Nanobody design against the archaeal exosome component Rrp4

The target was Rrp4, an RNA-binding subunit of the exosome, from Candidatus Heimdallarchaeota archaeon LC_3. The site combined several strands and loops with the face of a helix.

Target sequence: MSINFQKNQLVLPGDKLASGNYRPGQGVYREKTNEGTTFYSAFIGLASIRGNVISITPLQGSYVPLEGDVVIGVITSVGSRSWMVDINSPYPAILALNNVVDRNEGSGASDLNRFLQFGDLVLAKIISYDRTRDPSLTLHQRGLKKLVSGRIIEVSPVKIPRIIGKQGSMISLIKDMTKSQIYVGQNGRVLINAPDFETEKFIIEILEKIQQEAHISGLTDRIKELISEKLEKKITT

Starting nanobody (VHH), 113 residues: QVQLQESGGGLVQAGGSLRLSCAASGNFSFLPAMGWYRQAPGKEREFVAAIVWNGSTQYADSVKGRFTISRDNAKNTVYLQMNSLKPEDTAVYYCASRNNDYWGQGTQVTVSS

Co-folded model of the target and the binder:
Amino acid sequence: MSINFQKNQLVLPGDKLASGNYRPGQGVYREKTNEGTTFYSAFIGLASIRGNVISITPLQGSYVPLEGDVVIGVITSVGSRSWMVDINSPYPAILALNNVVDRNEGSGASDLNRFLQFGDLVLAKIISYDRTRDPSLTLHQRGLKKLVSGRIIEVSPVKIPRIIGKQGSMISLIKDMTKSQIYVGQNGRVLINAPDFETEKFIIEILEKIQQEAHISGLTDRIKELISEKLEKKITT
Amino acid sequence: QVQLQESGGGLVQAGGSLRLSCAASGNFSFLPAMGWYRQAPGKEREFVAAIVWNGSTQYADSVKGRFTISRDNAKNTVYLQMNSLKPEDTAVYYCASRNNDYWGQGTQVTVSS
Repeated sequence: MSINFQKNQLVLPGDKLASGNYRPGQGVYREKTNEGTTFYSAFIGLASIRGNVISITPLQGSYVPLEGDVVIGVITSVGSRSWMVDINSPYPAILALNNVVDRNEGSGASDLNRFLQFGDLVLAKIISYDRTRDPSLTLHQRGLKKLVSGRIIEVSPVKIPRIIGKQGSMISLIKDMTKSQIYVGQNGRVLINAPDFETEKFIIEILEKIQQEAHISGLTDRIKELISEKLEKKITT
Repeated sequence: QVQLQESGGGLVQAGGSLRLSCAASGNFSFLPAMGWYRQAPGKEREFVAAIVWNGSTQYADSVKGRFTISRDNAKNTVYLQMNSLKPEDTAVYYCASRNNDYWGQGTQVTVSS
């Protein structure tokens, strides 16, 4: 086991970061061989380690793909057996036909536009990513799908954990109290399907407040209070 | 709500050019994909061109090489530069959001021989 960087050291794409029993964090990809696992930087940024998790803080503000992340992607190309997907990253993602349809339904398909077209939105999971090729996506998990309607907005990816909240507490609160469907991509894309325009606008204001106040304690209580006041005013008015 | 407003249509001679604009209103609107569709009298509405906010484009075969779609994300505005216009390009041109089902009111383009 070895570490090839000092804390907050500037690293370049492809730099070796470590070998041995570590876990890849943000901006880190791994290569497994019979001789062991080696970790590399995907981006130019500042390398760090916390516990056994190695991470890169990128110098650019774009989303850095991470295996297991659920993202909202936009179809940018329709191929013969796959789609190219923009996931708010320097790297496009690949969505294979077999990761969208059941094996039997897709075996004879000649026109992938039947399933997803240019500009369609998907809620998808990153199932593999390393620096040697583009991230791979899947829709084959409960809750992943084509997103057909709603207002999409962009927020800072680093603020998404606060929007979701511990075990989804914040996003569940917002969804339940406003009676809205909200899909949150860890890549900073949020799709809002509200019952009316005023509710949609209010949700956007809530999400902006969360971003602005993410560092101030008591945020969940303040958001709950704000929603309760809005709903009470709507009923009495 | 997103409101889409087209402009730039009109009458033009065959071989001429027009530039259509589509402005989306709403400061918090992020429209990942926008496009142009057209409908000639007595025909079904057909796809013309689309653009994703990252600059990726798609064109109908009938307009490839003649039409260019572009967008200004800061202004939430999409443009369709139409060159080498033909009489068969005569139609009402609609701006649309592909993922949110918002449509503009349309702008008439008439290409005379």

Residues are numbered sequentially along each chain, with no antibody scheme. All structures and binding outcomes were computed, and none was checked by experiment.

At the start, the nanobody's CDR1 lay against target Val74, Leu121, Ile152, Ile153 and the helix bearing Ile204. CDR2 gathered around target Phe118, and CDR3 reached target Gln117. Each round mutated the best design so far, called the reference, and was compared with it. All mutations were in the binder.

In round 1, Phe28Tyr, Ala50Ile and Gln58Phe together appeared to disfavor binding in the prediction. Phe28 in CDR1 had rested on target Ile204 and Glu208, while Ala50 and Gln58 in CDR2 had touched target Phe118. The variant could not be placed reliably, so the added hydroxyl could not be judged apart from the two bulkier side chains. The starting design remained the reference.

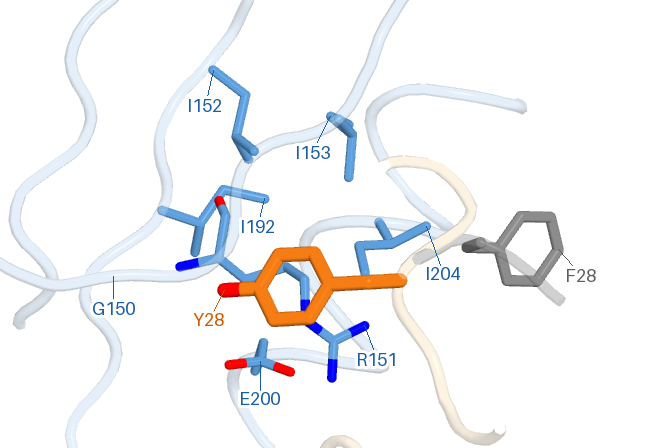
Phe28Tyr laid onto the earlier pose near target Arg151, Ile153, Glu200 and Ile204, with the old side chain gray, the new one orange and target residues blue. Only one of the repeated predictions is pictured each time, with dashes for its possible hydrogen bonds; the text follows the consensus of the predictions, so the two can differ.

Given Ala50Gln and Ile51Pro, the round 2 variant was expected to fall short of the reference. Ala50 had contacted target Phe118 and Ile51 had only grazed it. No dependable pose emerged, and neither mutation was kept. Proline lacks a backbone amide hydrogen and may have disturbed the strand leading into CDR2, although the polar glutamine could also have been responsible.

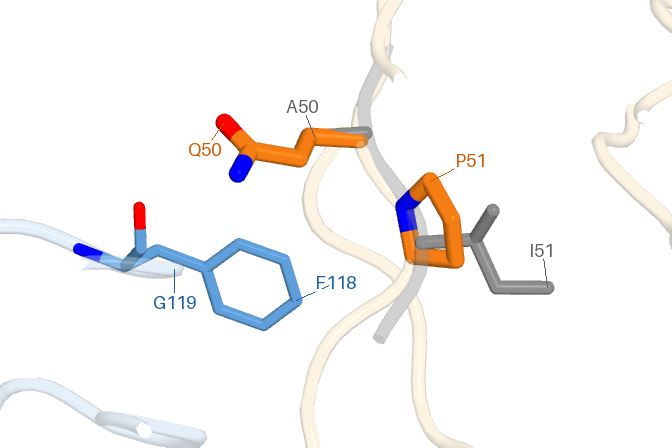
Ala50Gln and Ile51Pro laid onto the earlier pose beside target Phe118 and Gly119.

Round 3 brought Pro32Ala and Ser56Asp, and predicted binding deteriorated. Pro32 in CDR1 had sat against target Val74, Leu121 and Ile152, and Ser56 in CDR2 against target Thr76 and Phe118. The variant's placement was uncertain, and it was dropped. Alanine offers less surface to a hydrophobic patch, and aspartate puts a charge beside an aromatic ring, so either could have hurt.

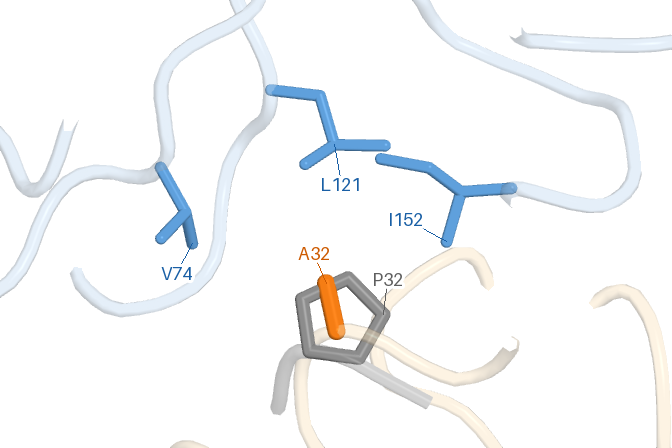
Pro32Ala with target Val74, Leu121 and Ile152.

Round 4 paired Ala50Phe with Thr57Trp, which did not appreciably move predicted binding. Phe50 contacted target Phe118 as alanine had, and position 57 in CDR2 still only brushed it. Binder Asn54 gained a hydrogen bond to target Asp86. Position 50 apparently had room for a ring, so size alone was an unlikely explanation for the earlier losses involving it. The reference stayed unchanged.

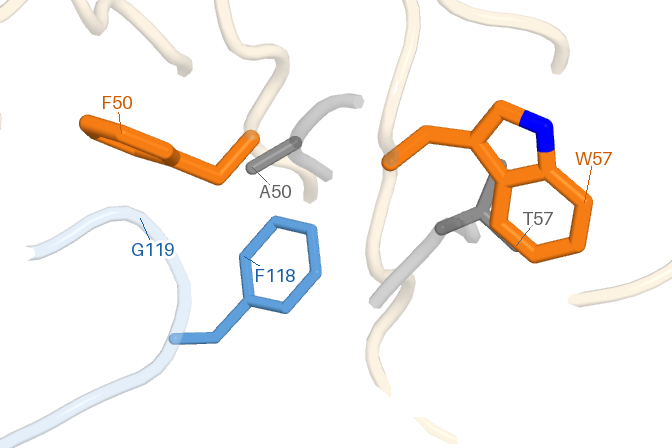
Ala50Phe and Thr57Trp beside target Phe118 and Gly119.

With Arg98Lys, Asn99His and Asn100Glu in round 5, predicted affinity increased greatly. In CDR3, Lys98 gave up the arginine's hydrogen bond to target Gln117 and only skimmed Phe118 and Gly119. Asn99 had hardly engaged the target, whereas His99 lay against Leu121, Leu147, Val148 and Ser149 and hydrogen-bonded to the backbone of Leu147 and Gly150. Position 100, previously without a steady contact, now lightly touched target Gly150 and Ile152, and binder Phe30 picked up target Arg189. Histidine, a flat ring with polar nitrogens, plausibly suited this mix of hydrophobic side chains and exposed backbone, but its share of the gain was not isolated. This variant became the reference.

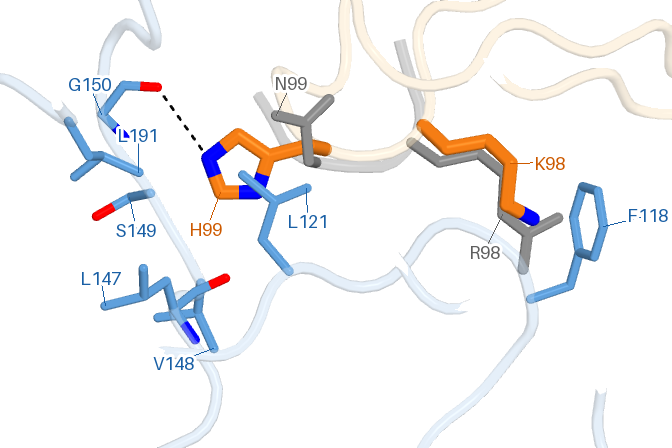
Asn99His and Arg98Lys with target Phe118, Leu121 and Leu147 through Gly150.

Against that baseline, Phe30Ile and Glu100Gly in round 6 lowered predicted affinity. Phe30 in CDR1 had covered target Ile152, Ile153, Glu154 and Arg189, but isoleucine barely reached Ile152. Gly100 had only a faint contact with target Val148. Binder Trp53 gained packing on target Val74, Ile152 and Arg189, which apparently did not make up for the lost ring or the more flexible CDR3. Both mutations were discarded.

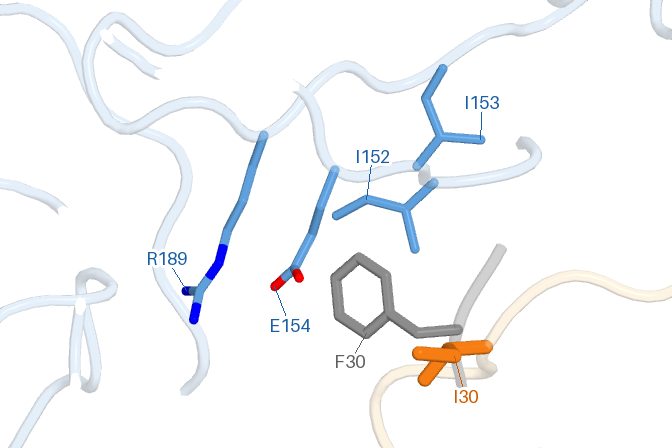
Phe30Ile with target Ile152, Ile153, Glu154 and Arg189.

Taken together, Pro32Leu and Gln58Asn in round 7 appeared to favor modelled binding. Leu32 kept target Val74 and Ile152 and exchanged Leu121 for Arg189, while the shorter Asn58 still met target Phe118. Binder Asn54 hydrogen-bonded to target Asp86, Lys98 settled on Gly119, and Glu100 bonded to the backbone of Ile152. Binder Phe30 lost target Arg189, and Ala33 lost Gly119. Leucine's longer reach may have filled the hydrophobic patch better, though the two mutations were not separated. Both entered the new reference.

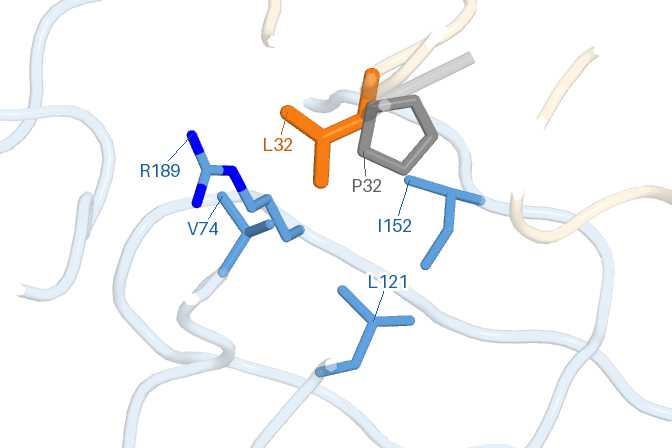
Pro32Leu with target Val74, Leu121, Ile152 and Arg189.

Given Phe30Leu, Lys98Leu and Glu100Phe, the round 8 variant was expected to fall far short of the reference. Leu30 held target Ile152 and Ile153 and made a backbone hydrogen bond with Ile152, but lost Glu154. Leu98 slipped to a marginal contact with target Phe118 and Gly119. Phe100 spread across target Ser149 through Ile152 and Leu191, giving up the glutamate's bond to the Ile152 backbone and its negative charge beside Arg151. Backbone hydrogen bonds from binder Phe28 to target Arg151 and from His99 to Gly150 also disappeared. Broader hydrophobic contact seemed a poor trade for these polar pairings, and the variant was set aside.

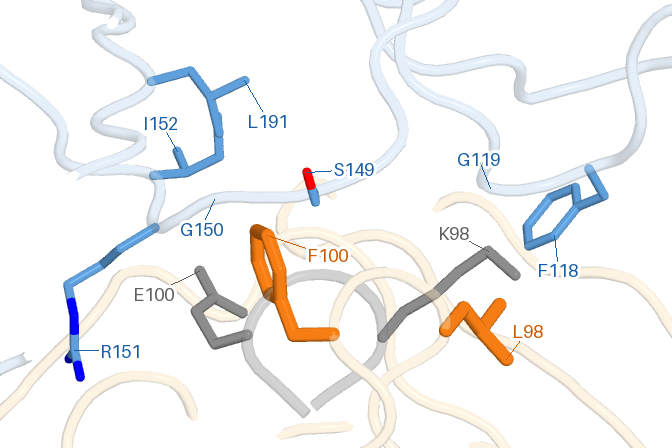
Glu100Phe and Lys98Leu with target Phe118, Gly119, Ser149 through Ile152 and Leu191.

Round 9 restored two starting residues through Asn58Gln and Lys98Arg, and predicted binding deteriorated sharply. Gln58 still contacted target Phe118. Arg98 left target Gly119, hydrogen-bonded to Gln117 and the Phe118 backbone, and lay against Phe118, with the nanobody in a different pose. Arginine may have favored a placement that suited the other loops less well, so extra bonds at one residue were no guide to the whole. Asn58 and Lys98 were retained.

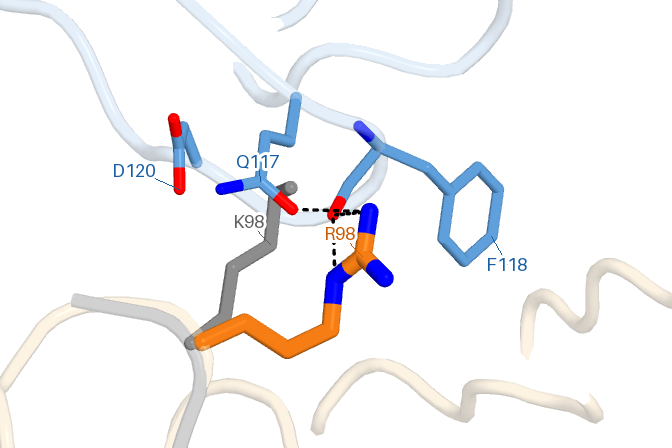
Lys98Arg near target Gln117, Phe118 and Asp120, with the old binder laid onto the new pose.

Round 10 combined Phe30Tyr, Lys98Glu and Glu100Thr, which severely impaired predicted binding. In the reference, these positions had contacted target Ile152 through Glu154, Gly119, and Arg151 with the Ile152 backbone, respectively. The variant had no trustworthy pose and was dropped. Reversing the charge at position 98 near target Asp120 and removing the acid beside Arg151 were possible causes, as was the new hydroxyl at position 30.

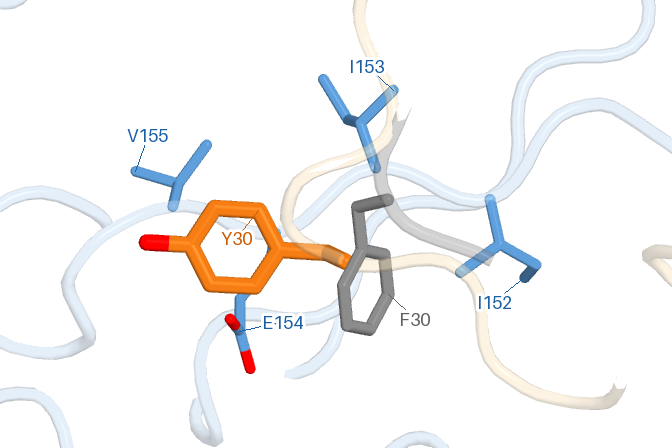
Phe30Tyr laid onto the earlier pose beside target Ile152 through Val155.

With Phe30Val, Asn54Thr and Thr57Lys in round 11, predicted affinity decreased greatly. Val30 lost the ring's hold on target Ile152 through Glu154 and only grazed Arg151. In CDR2, Thr54 preserved the hydrogen bond to target Asp86, and Lys57 remained peripheral. The pose shifted, binder Asn27 and Phe28 lost their backbone bonds to target Arg151, and Phe28 left Ile204. Binder Trp53 gained target Val74, Glu154 and Arg189, recalling its response in round 6. The pattern suggested that Phe30 helped seat CDR1, and the reference was kept.

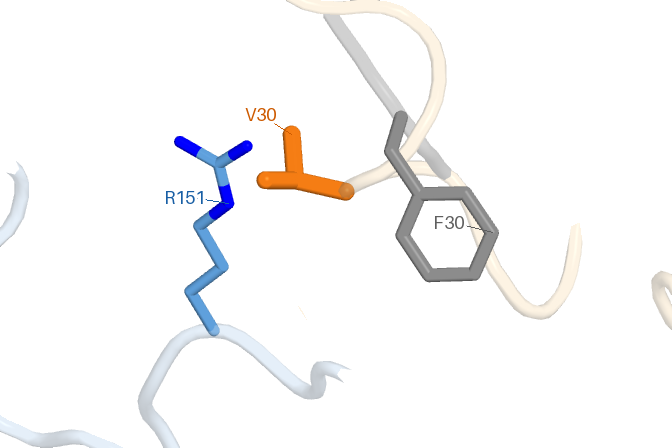
Phe30Val near target Arg151, with the old binder laid onto the new pose.

Relative to the reference, Asn54Lys and Glu100Trp in round 12 lowered predicted affinity substantially. Asn54 had bonded to target Asp86, and Glu100 had engaged Arg151 and the Ile152 backbone. Lysine might have complemented Asp86, but no reliable pose was available to show it. The loss was consistent with a poor fit for large aromatics at position 100, without establishing it. Neither mutation was carried forward.

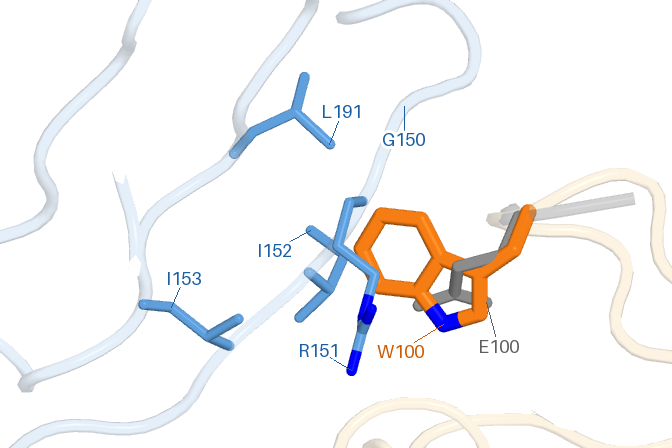
Glu100Trp laid onto the earlier pose near target Gly150 through Ile153 and Leu191.

In round 13, Ser56Asn and Lys98Ile together appeared to disfavor modelled binding. Asn56 kept target Thr76 but lost Phe118, while Ile98 left Gly119 and scarcely met Phe118. The nanobody adopted a different pose, perhaps because both mutations loosened its hold on that target loop. The reference stood.

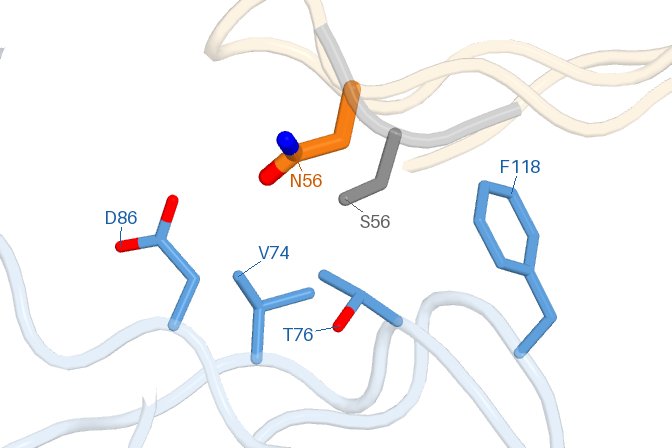
Ser56Asn with target Val74, Thr76, Asp86 and Phe118.

Given Ser29Val and Asp101Asn, the round 14 variant was expected to surpass the reference. Ser29 in CDR1 had only brushed target Arg151, and Val29 made no steady contact. Position 101 in CDR3 had none before or after. The contacts did not explain the gain, which might have come from loop shape or the removal of a negative charge. Both mutations joined the reference.

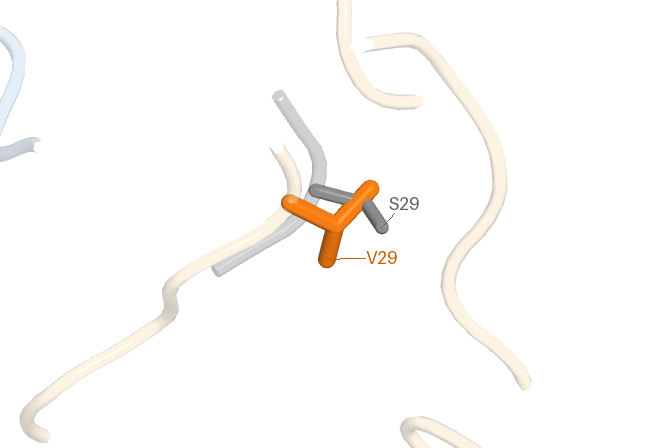
Ser29Val, with no target residue close enough to be drawn.

Round 15 introduced Phe28Ser, His99Asn and Glu100Asp, and predicted binding deteriorated. Ser28 kept the backbone bond to target Arg151 but lost Ile204 and Glu208. Asn99 retained target Leu121 and the backbone pairing with Gly150, but lost the packing on Ile152 and the bond to the Gly119 backbone that His99 made in this reference. Asp100 still contacted Arg151. Binder Leu32 gained target Leu121, and Tyr102 gained Arg151 and a hydrogen bond to Glu200, yet these apparently did not offset the two missing rings. The variant was not kept.

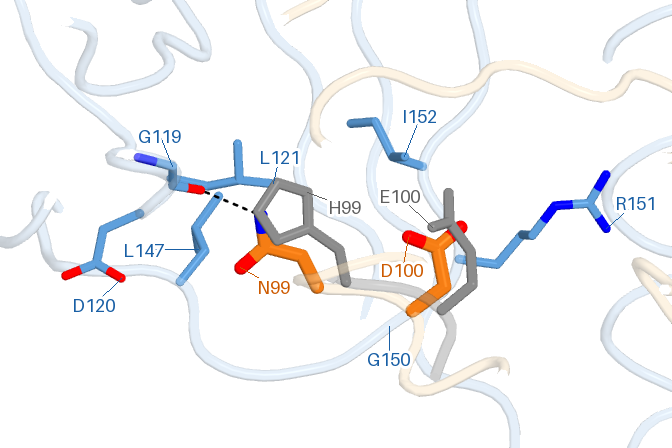
His99Asn and Glu100Asp with target Gly119, Leu121 and Gly150 through Ile152.

The best design was the round 14 variant, carrying Ser29Val, Pro32Leu, Gln58Asn, Arg98Lys, Asn99His, Asn100Glu and Asp101Asn. It was predicted to bind far better than the start, with a confidently modelled interface.

Final sequence: QVQLQESGGGLVQAGGSLRLSCAASGNFVFLLAMGWYRQAPGKEREFVAAIVWNGSTNYADSVKGRFTISRDNAKNTVYLQMNSLKPEDTAVYYCASKHENYWGQGTQVTVSS

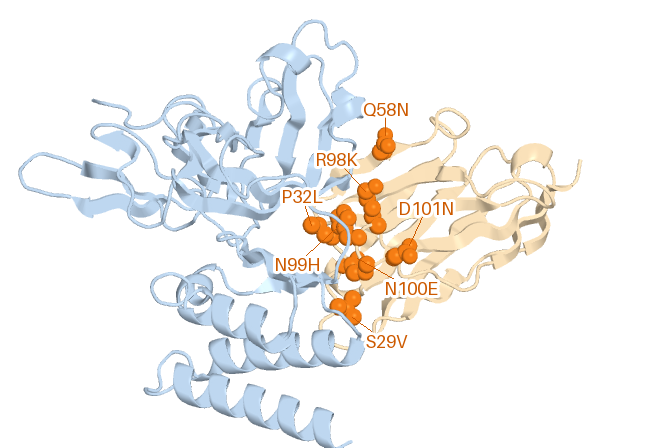
The final complex, with the target pale blue, the binder pale orange and side chains that differ from the start shown as orange spheres.

The predictions favored a binder that combined hydrophobic packing with hydrogen bonding around the target's Gly150 to Glu154 segment. In CDR1, that meant Phe28 on the Ile204 helix, Phe30 across Ile152 through Glu154, and Leu32 against Val74, Ile152 and Arg189, with the backbone of binder residues 27 and 28 bonded to Arg151. In CDR3, they favored Lys98 at target Gly119, His99 against Leu121 and Ile152 with bonds to nearby backbone, and Glu100 beside Arg151. In CDR2, compact Val52, Ser56 and Asn58 sufficed around target Phe118, with polar Asn54 at Asp86, and extra bulk at positions 50 and 57 brought no clear benefit. Val29 and Asn101 were favored as a pair for reasons that remained unclear.

The predictions argued against shrinking the rings at binder positions 28, 30 and 99, replacing Lys98 even with arginine, putting large aromatics at position 100, and trading backbone hydrogen bonds for more hydrophobic contact. Every round changed several residues at once, so these preferences remained inferences from combinations.